User: The target is a probable nicotinate-nucleotide adenylyltransferase from Bacillota, possibly just one domain of it.
Target sequence: MKIGIFGGSFNPPHKMHLHIAKSLLSRNYVDKVIFVPVSNFYGKKGLVSNQHRYEMLKRLVKDYPDMEVSNYEFQNKLIYTYETLRHFKECYSKDEIYFICGMDNLEEFHEWRHYEEILSTYQVIVITRNKEVEIPTYLKPYQKNIILAETHERNISSTSIRNTLLEGKVDENLTDEVYEYIKNNKLYEKENL
Starting binder, a 63-residue minibinder: SVEDMTLEEQQEAFKRFLKSIGPHHNDDEITPEQLLKSRSPEELREDMGPKLFEVLMRLKERE

The two are predicted to dock like this:
């Protein structure tokens, strides 16, 4: 199987996250997508708890049996991306691990601990926005492991959604079940800073 | 050497190290103390190298 690892803050998860995963699955880039939310072990303000983000992701993907959510990074310690990828490779030793990232990640990819291991060991799917894309020169030795996946993205961000929710408004970029979870738990409200 | 670094240079070097975690951590405000609680000093010395590890320890002392 081809297993896509989709990391992020997911604060909150939204329709664009779901759309990316659906697009990669339907176009046969991967056979499964595993969402891997980052840990808030150090108490970053504005990042809701690990458990809340996990529960919202579960609701986002509820009807999609080829999508899963992992709590692997929910440890009381720093986890490097290369360690997360090694973990999934060990769990799925007979499968191919694909790392899913955004176009913005390519400029600073070399800053990641063991980035050459990542590019040599795994396929890297880069989500692009209908624009002509040049792979940075320093990444050209790895280009056979870099897959550019053009998606017809709308400009949806968790930041804009959080701002809409702070105004007490419904955001159309949330699924009904994620919105209901947010409402029931009073997330992204001024009173709950 | 670390002795020749200003506090601002030390803080910038630490922030650059935090980028090494991977995507989605670029705006993290992880403190030196939090980092030292999350991974052993031996692991951090190996990850950072001796110069940057000394920067970490000096920044921790100022907390």
């Amino acid at each position: 199987m081809k297993i896509g690892i989709f990391g992020g803050s997911f604060n909150p998860p939204h329709k664009m996250h779901l759309h990316i995963a659906k697009s990669l699955l339907s176009r046969n880039y991967v056979d499964k997508v595993i969402f891997v939310p980052v840990s808030n072990f150090y108490g970053k303000k504005g990042l809701v708890s690990n458990q809340h983000r996990y529960e919202m992701l579960k609701r986002l993907v509820k009807d999609y049996p080829d999508m899963e959510v992992s709590n692997y990074e929910f440890q009381n310690k720093l986890i490097y991306t290369y360690e997360t990828l090694r973990h999934f490779k060990e769990c799925y030793s007979k499968d191919e691990i694909y790392f899913i990232c955004g176009m913005d990640n390519l400029e600073e990819f070399h800053e990641w601990r063991h980035y050459e291991e990542i590019l040599s060991t795994y396929q890297v799917i880069v989500i692009t926005r209908n624009k002509e894309v040049e792979i940075p020169t320093y990444l050209k030795p790895y280009q056979k492991n870099i897959i550019l996946a053009e998606t017809h993205e709308r400009n949806i961000s968790s930041t804009s959604i959080r701002n809409t929710l702070l105004e007490g408004k419904v955001d159309e970029n949330l699924t009904d079940e994620v919105y209901e979870y947010i409402k029931n738990n009073k997330l992204y409200e001024k009173e709950n800073l | 050497s670390v002795e020749d670094m200003t506090l601002e240079e030390q803080q910038e070097a630490f922030k650059r190290f935090l980028k090494s975690i991977g995507p989605h951590h670029n705006d993290d405000e992880i403190t030196p103390e939090q980092l030292l609680k999350s991974r052993s000093p031996e692991e951090l010395r190996e990850d950072m190298g001796p110069k940057l590890f000394e920067v970490l320890m000096r920044l921790k002392e100022r907390e």
Every verdict on binding here comes from a computed score of a modelled interface, and the structures are modelled too; nothing is measured.

User: Start with Glu46, on the binder's helix 3. Does predicted binding rise after E46A?

Model: No, it is predicted to fall, so Glu46 stays. Glu46 only grazes the target's Arg113, and Ala46 has no steady contact at all. Elsewhere, the binder's Pro23 no longer packs on the target's Thr81, and its Asp27 loses a salt bridge with the target's Lys44. One likely factor is the loss of a negative charge near positively charged Arg113.

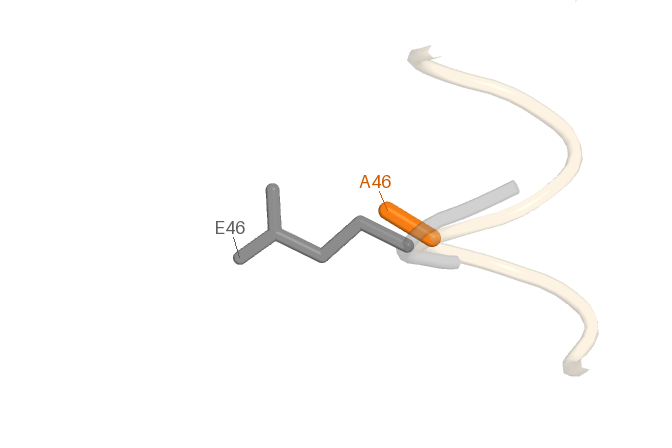
E46A in close-up, with the old side chain gray and the new one orange; target residues are coloured blue in these views, but none is close enough to be drawn here. Here and below, any dashes link polar atoms that lie close in one sampled model; the description keeps to bonds found in a majority of the models.

User: Next, a double mutant: L35A on helix 2 and R39F in the loop just after it. Does the pair make the binder bind better?

Model: No, it is predicted to bind much worse, and neither mutation is kept. Leu35 touches the target's Leu78 only lightly. Arg39 does more: its side chain hydrogen-bonds to the backbone of Leu78, lies against Leu78 and Tyr80, and forms a salt bridge with the target's Glu83. The mutant's placement is too uncertain to read new contacts from. Phe39 cannot replace Arg39's charge, which may matter, but the two mutations aren't separated.

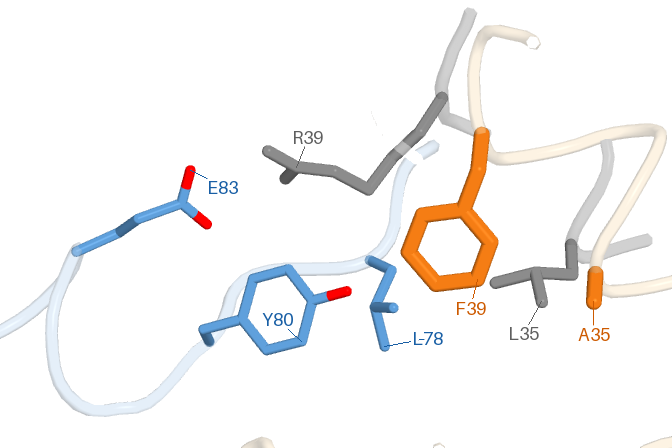
L35A and R39F laid onto the earlier design's pose, with target residues Leu78, Tyr80 and Glu83.

User: Does S38A, at the end of helix 2, disrupt the predicted association with the target?

Model: No, association is predicted to be promoted, and Ala38 is carried forward. Ser38 packs on the target's Phe41, Lys77 and Leu78. Ala38 keeps all three contacts and adds a backbone-to-backbone hydrogen bond with Leu78. Two contacts disappear elsewhere: the binder's Phe17 on Tyr80 and its Pro23 on Phe99. A small, nonpolar side chain probably suits this close contact.

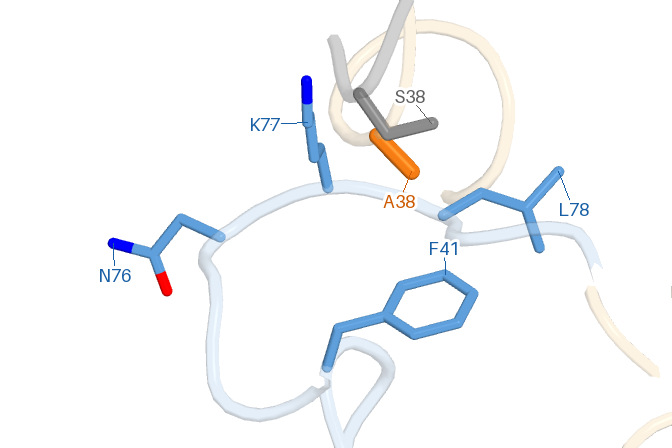
S38A in close-up, with target residues Phe41, Asn76, Lys77 and Leu78.

User: Following L35V on helix 2 together with D47R on helix 3, how does the mutant compare with the best design so far?

Model: It is predicted to bind worse, so both changes are dropped. Val35 trades a light touch on Leu78 for one on the target's Tyr42. Asp47 had a salt bridge with Arg113 and a hydrogen bond to Tyr80. Arg47 instead pairs with Glu83 and reaches the backbone of Leu78, but it sits near Lys77, another positive charge. Ala38 also loses its backbone hydrogen bond with Leu78. Swapping the charge at 47 probably gives up more than it gains, though L35V may share the blame.

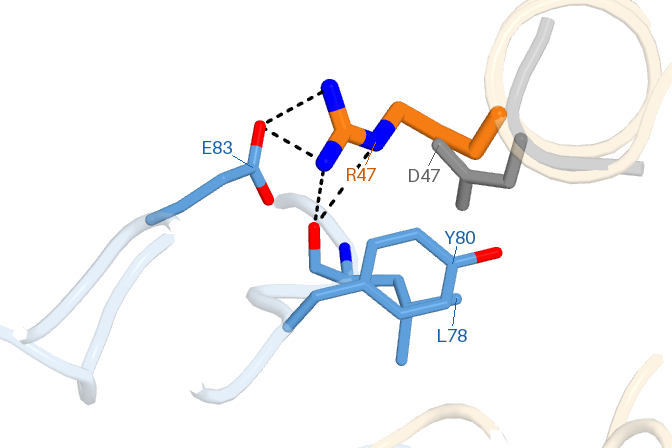
D47R in close-up, with the old binder laid onto the new pose and target residues Leu78, Tyr80 and Glu83.

User: Now two neighbours on helix 2, E33K and Q34I. Does predicted binding rise with both in place?

Model: Yes, it is predicted to rise, and both are carried forward. Residue 33 has no steady target contact before or after. Gln34 packs on the target's Tyr42 and hydrogen-bonds to its backbone; Ile34 keeps the packing and gives up the hydrogen bond. Nearby, the binder's Glu29 gains packing on Lys44 and a hydrogen bond to the backbone of Lys45. A nonpolar side chain probably suits the face of Tyr42, but this mutant alone can't divide the gain between the two mutations.

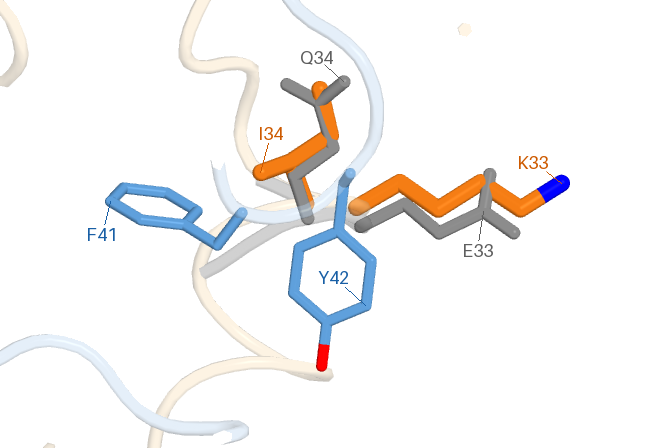
E33K and Q34I in close-up, with target residues Phe41 and Tyr42.

User: Does P23A, in the loop after helix 1, make the binder bind better?

Model: No, it is predicted to bind much worse, and Pro23 stays. Pro23 packs on the target's Trp112. With Ala23 the model gives no trustworthy placement, so there are no new contacts to compare. Alanine offers less nonpolar surface to Trp112 and lacks proline's rigid ring, which may be why.

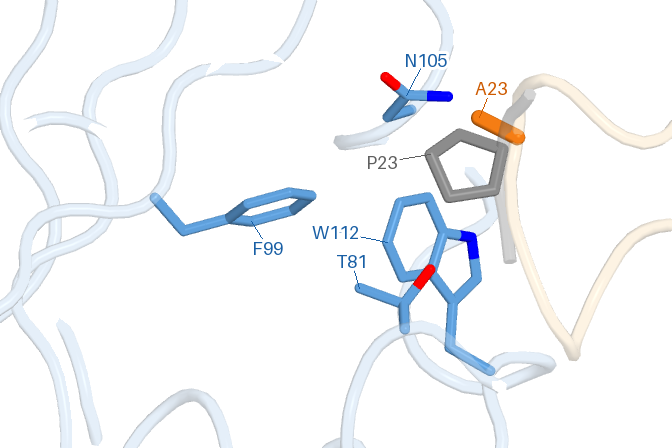
P23A in close-up, with target residues Thr81, Phe99, Asn105 and Trp112.

User: Does P23G, combined with I34E on helix 2, disrupt the predicted association?

Model: Yes, it is predicted to be strongly disrupted, and neither mutation is kept. Gly23 leaves only faint contact with Thr81, Asn105 and Trp112, where Pro23 had packed on Trp112. Glu34 still packs on Tyr42, as Ile34 did. The binder's His25 gains a hydrogen bond to the backbone of Ile79, but His24 loses packing on Gly8 and Glu29 loses its hydrogen bond to Lys45. Losing the proline side chain probably hurts, but this mutant doesn't show how much is due to I34E.

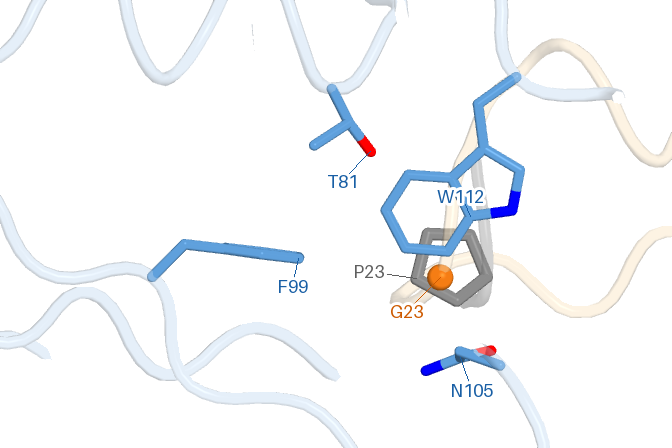
P23G in close-up, with target residues Thr81, Phe99, Asn105 and Trp112.

User: Following F17A on helix 1 and E43R on helix 3, how does the mutant compare with the best design so far?

Model: It is predicted to bind far worse, so Phe17 and Glu43 remain. Phe17 packs on Tyr80, and Glu43 forms a salt bridge with Lys77. The mutant's pose is too uncertain to show what replaces them. Ala17 removes an aromatic ring, while Arg43 would bring a positive charge toward Lys77. Either could contribute, and the pair doesn't say which matters more.

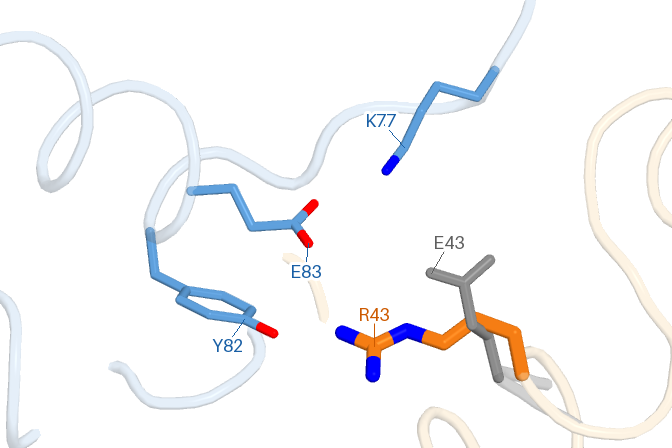
E43R laid onto the earlier design's pose, with target residues Lys77, Tyr82 and Glu83.

User: Does predicted binding rise after L35G, on helix 2?

Model: No, it is predicted to fall sharply, and Leu35 stays. Leu35 only brushes Leu78, so the lost contact looks too small to explain the size of the drop. No dependable pose is available for Gly35. Glycine has no side chain and makes helices more flexible, so the harm may come partly through the binder's own helix.

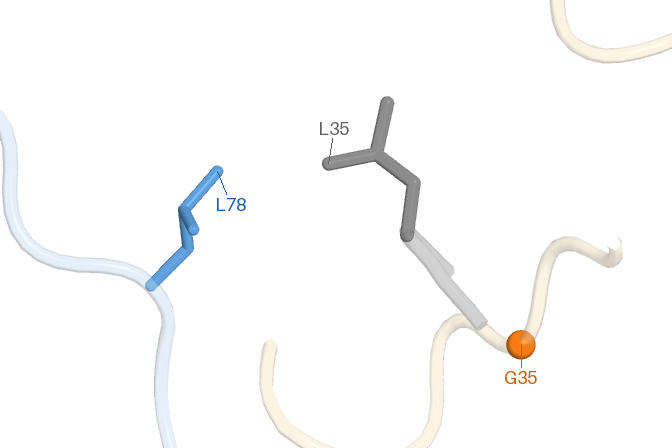
L35G laid onto the earlier design's pose, with target residue Leu78.

User: Does G22Q, in the loop after helix 1, make the binder bind better?

Model: No, it is predicted to bind much worse, and Gly22 stays. Gly22 lightly touches Thr81 and Trp112, whereas Gln22 has no steady contact. The neighbours suffer too: the binder's Lys19 loses packing on the target's Glu108 and Glu111, and Ser20 loses its backbone-to-backbone hydrogen bond with Arg113. Glutamine is much larger than glycine, and the tight turn probably has no room for it.

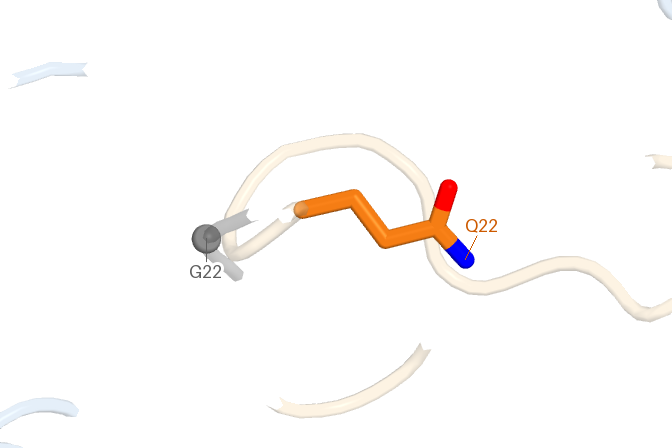
G22Q in close-up, with the old binder laid onto the new pose and no target residue close enough to be drawn.

User: Take I34E by itself. Does it disrupt the predicted association?

Model: Yes, association is predicted to be disrupted, though less severely than when P23G came with it. Ile34 is kept. Glu34 still packs on Tyr42, and Pro23 gains packing on Phe99, but Glu29 loses its hydrogen bond to the backbone of Lys45. A charged side chain is probably a poorer partner than a nonpolar one against Tyr42's ring.

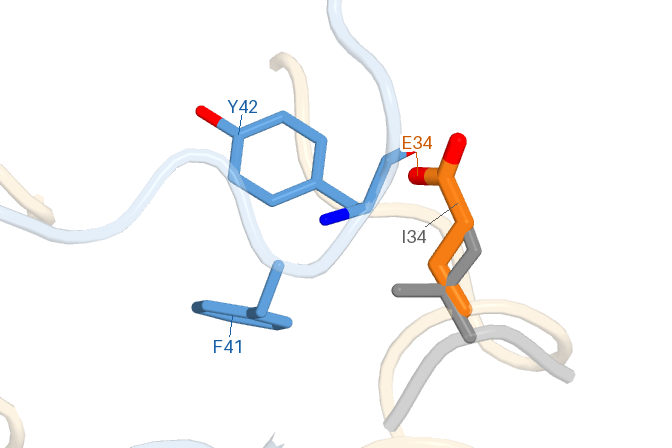
I34E in close-up, with target residues Phe41 and Tyr42.

User: Following E43N on helix 3, how does the mutant compare with the best design so far?

Model: It is predicted to bind about equally well, so the best design so far keeps Glu43. Asn43 loses the salt bridge with Lys77 and finds no steady contact in its place. Glu29 gains packing on Tyr42, while Ser20 loses packing on Arg113. That salt bridge probably contributes little by itself.

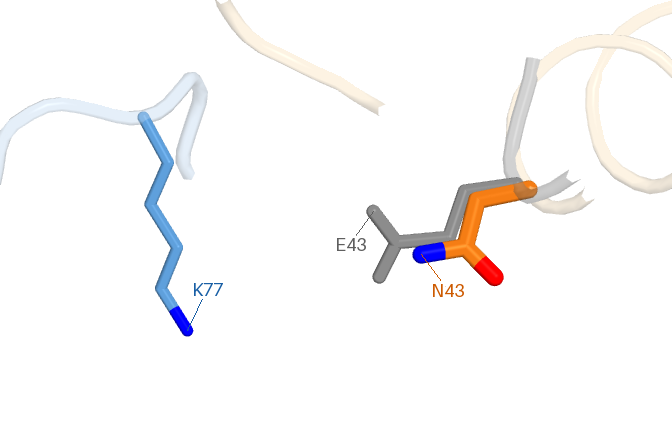
E43N in close-up, with target residue Lys77.

User: Does predicted binding rise after A38P, at the end of helix 2?

Model: No, it is predicted to fall sharply, and Ala38 stays. Ala38 packs on Phe41, Lys77 and Leu78 and shares a backbone hydrogen bond with Leu78. The Pro38 mutant has no reliable pose. Proline restricts the backbone and lacks its N–H group, so it is probably a poor fit where the backbone itself meets the target.

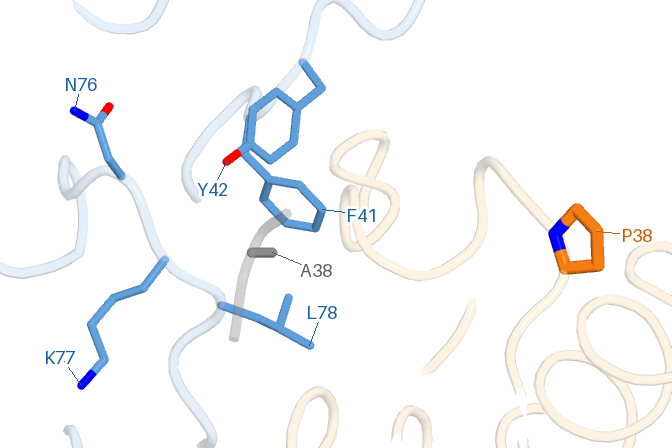
A38P laid onto the earlier design's pose, with target residues Phe41, Tyr42, Asn76, Lys77 and Leu78.

User: Does E46D, on helix 3, make the binder bind better?

Model: No, predicted binding stays about the same, and Glu46 is kept. Asp46 makes the same light contact with Arg113. Glu29 gains packing on Tyr42, and Ser20 loses packing on Arg113. Aspartate is shorter but keeps the negative charge, which probably explains why it is tolerated better than alanine was.

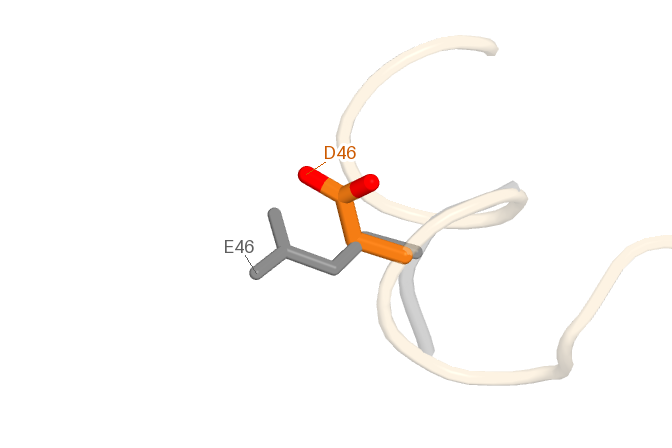
E46D in close-up, with no target residue close enough to be drawn.

User: Does I21F, on helix 1, disrupt the predicted association?

Model: No, association is predicted to be promoted, and Phe21 is carried forward. The contacts don't explain the gain: both side chains pack on Leu78 and Tyr80, and the backbone hydrogen bonds with Thr81 are unchanged. Phenylalanine's larger aromatic surface may suit this nonpolar patch better.

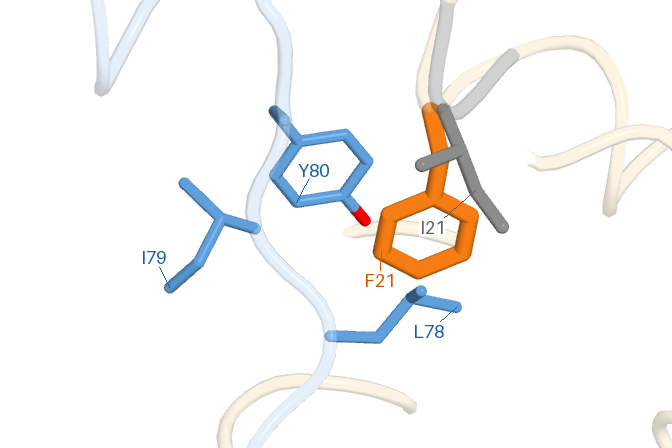
I21F in close-up, with target residues Leu78, Ile79 and Tyr80.

User: Following A38N and R39S, side by side where helix 2 ends, how does the mutant compare with the best design so far?

Model: It is predicted to bind worse, and both mutations are dropped. Asn38 keeps only the packing on Phe41, losing Lys77, Leu78 and the backbone hydrogen bond. Ser39 merely grazes Lys77, so Arg39's salt bridge with Glu83, its packing on Tyr80 and its hydrogen bond to Leu78's backbone all go. Phe21 gains Ile79, which evidently doesn't compensate. Serine is too short and uncharged to do arginine's job, but A38N probably costs something too.

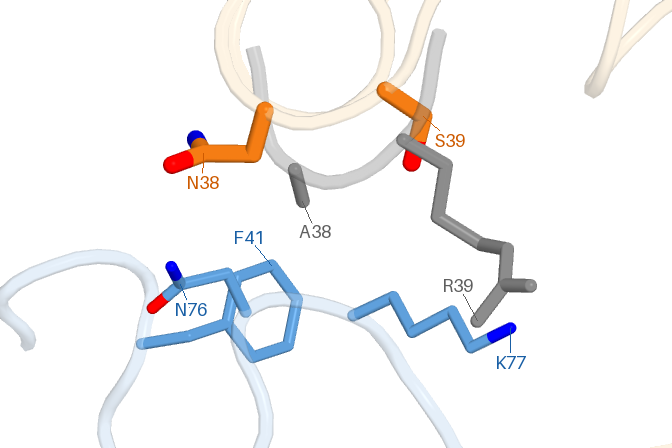
A38N and R39S in close-up, with the old binder laid onto the new pose and target residues Phe41, Asn76 and Lys77.

User: Does predicted binding rise after A38S on helix 2 and D47N on helix 3, made together?

Model: No, it is predicted to stay flat, so Ala38 and Asp47 remain. Ser38 packs on Phe41 and Lys77 and hydrogen-bonds to the backbone of Leu78 through its side chain. Asn47 gives up the salt bridge with Arg113 but hydrogen-bonds to both Tyr80 and Arg113. Polar contacts may make up for the lost charge pair, though opposing effects of the two mutations could also cancel.

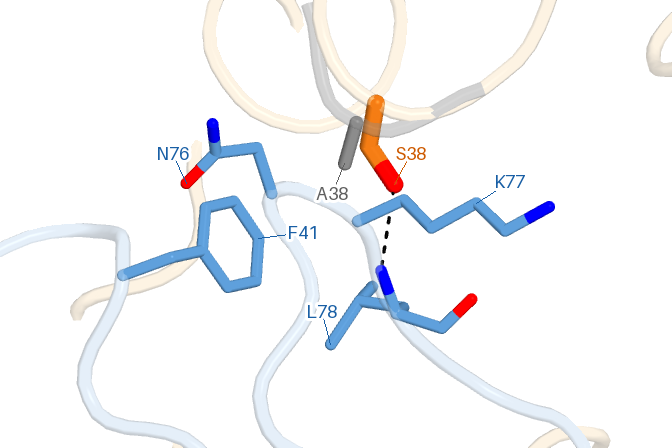
A38S in close-up, with target residues Phe41, Asn76, Lys77 and Leu78.

User: So which design ends up best?

Model: The one carrying I21F, E33K, Q34I and S38A, which is predicted to bind far better than the starting design.
Final binder: SVEDMTLEEQQEAFKRFLKSFGPHHNDDEITPKILLKARSPEELREDMGPKLFEVLMRLKERE

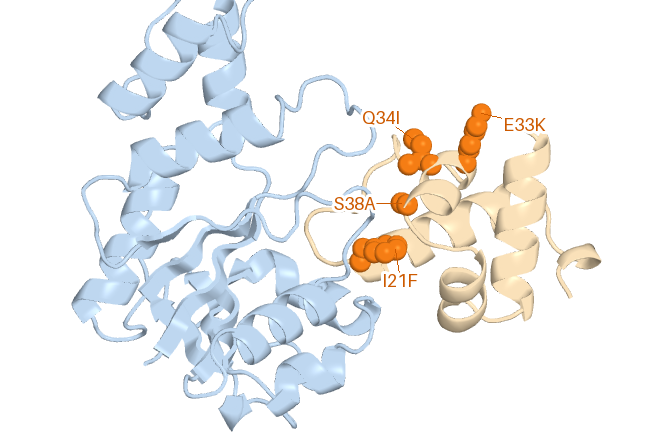
The whole final complex, with the target pale blue, the binder pale orange, and the side chains that differ from the start shown as orange spheres.

User: What does this target want from a binder?

Model: The predictions favor a nonpolar core with well-placed charges around it. Against the target's Leu78 and Tyr80, they favor a large aromatic at 21; Phe17 also meets Tyr80, though it was only tested alongside another mutation. Position 23 wants proline against Trp112, since both smaller replacements do badly, one of them in a double mutant. Position 34 favors a nonpolar side chain against Tyr42 and disfavors glutamate.

Position 38 wants something small beside Phe41, Lys77 and Leu78. Alanine looks best, serine may be tolerable, and proline should be avoided. Keep Gly22 in its tight turn and Leu35 in its helix, even though both touch the target only lightly.

For charge, an acidic residue at 46 is favored near Arg113. Arg39 pairs with Glu83 and is probably worth keeping, though its replacements were never tested alone. At 47, aspartate or perhaps asparagine suits Tyr80 and Arg113, while arginine looks unfavorable; those changes also came in pairs. Glu43's salt bridge with Lys77 seems dispensable. Arg16 and Lys19 face the acidic Glu111 and Glu108, and Asp27 faces Lys44. These pairings make sense by charge, but no mutation tests them directly.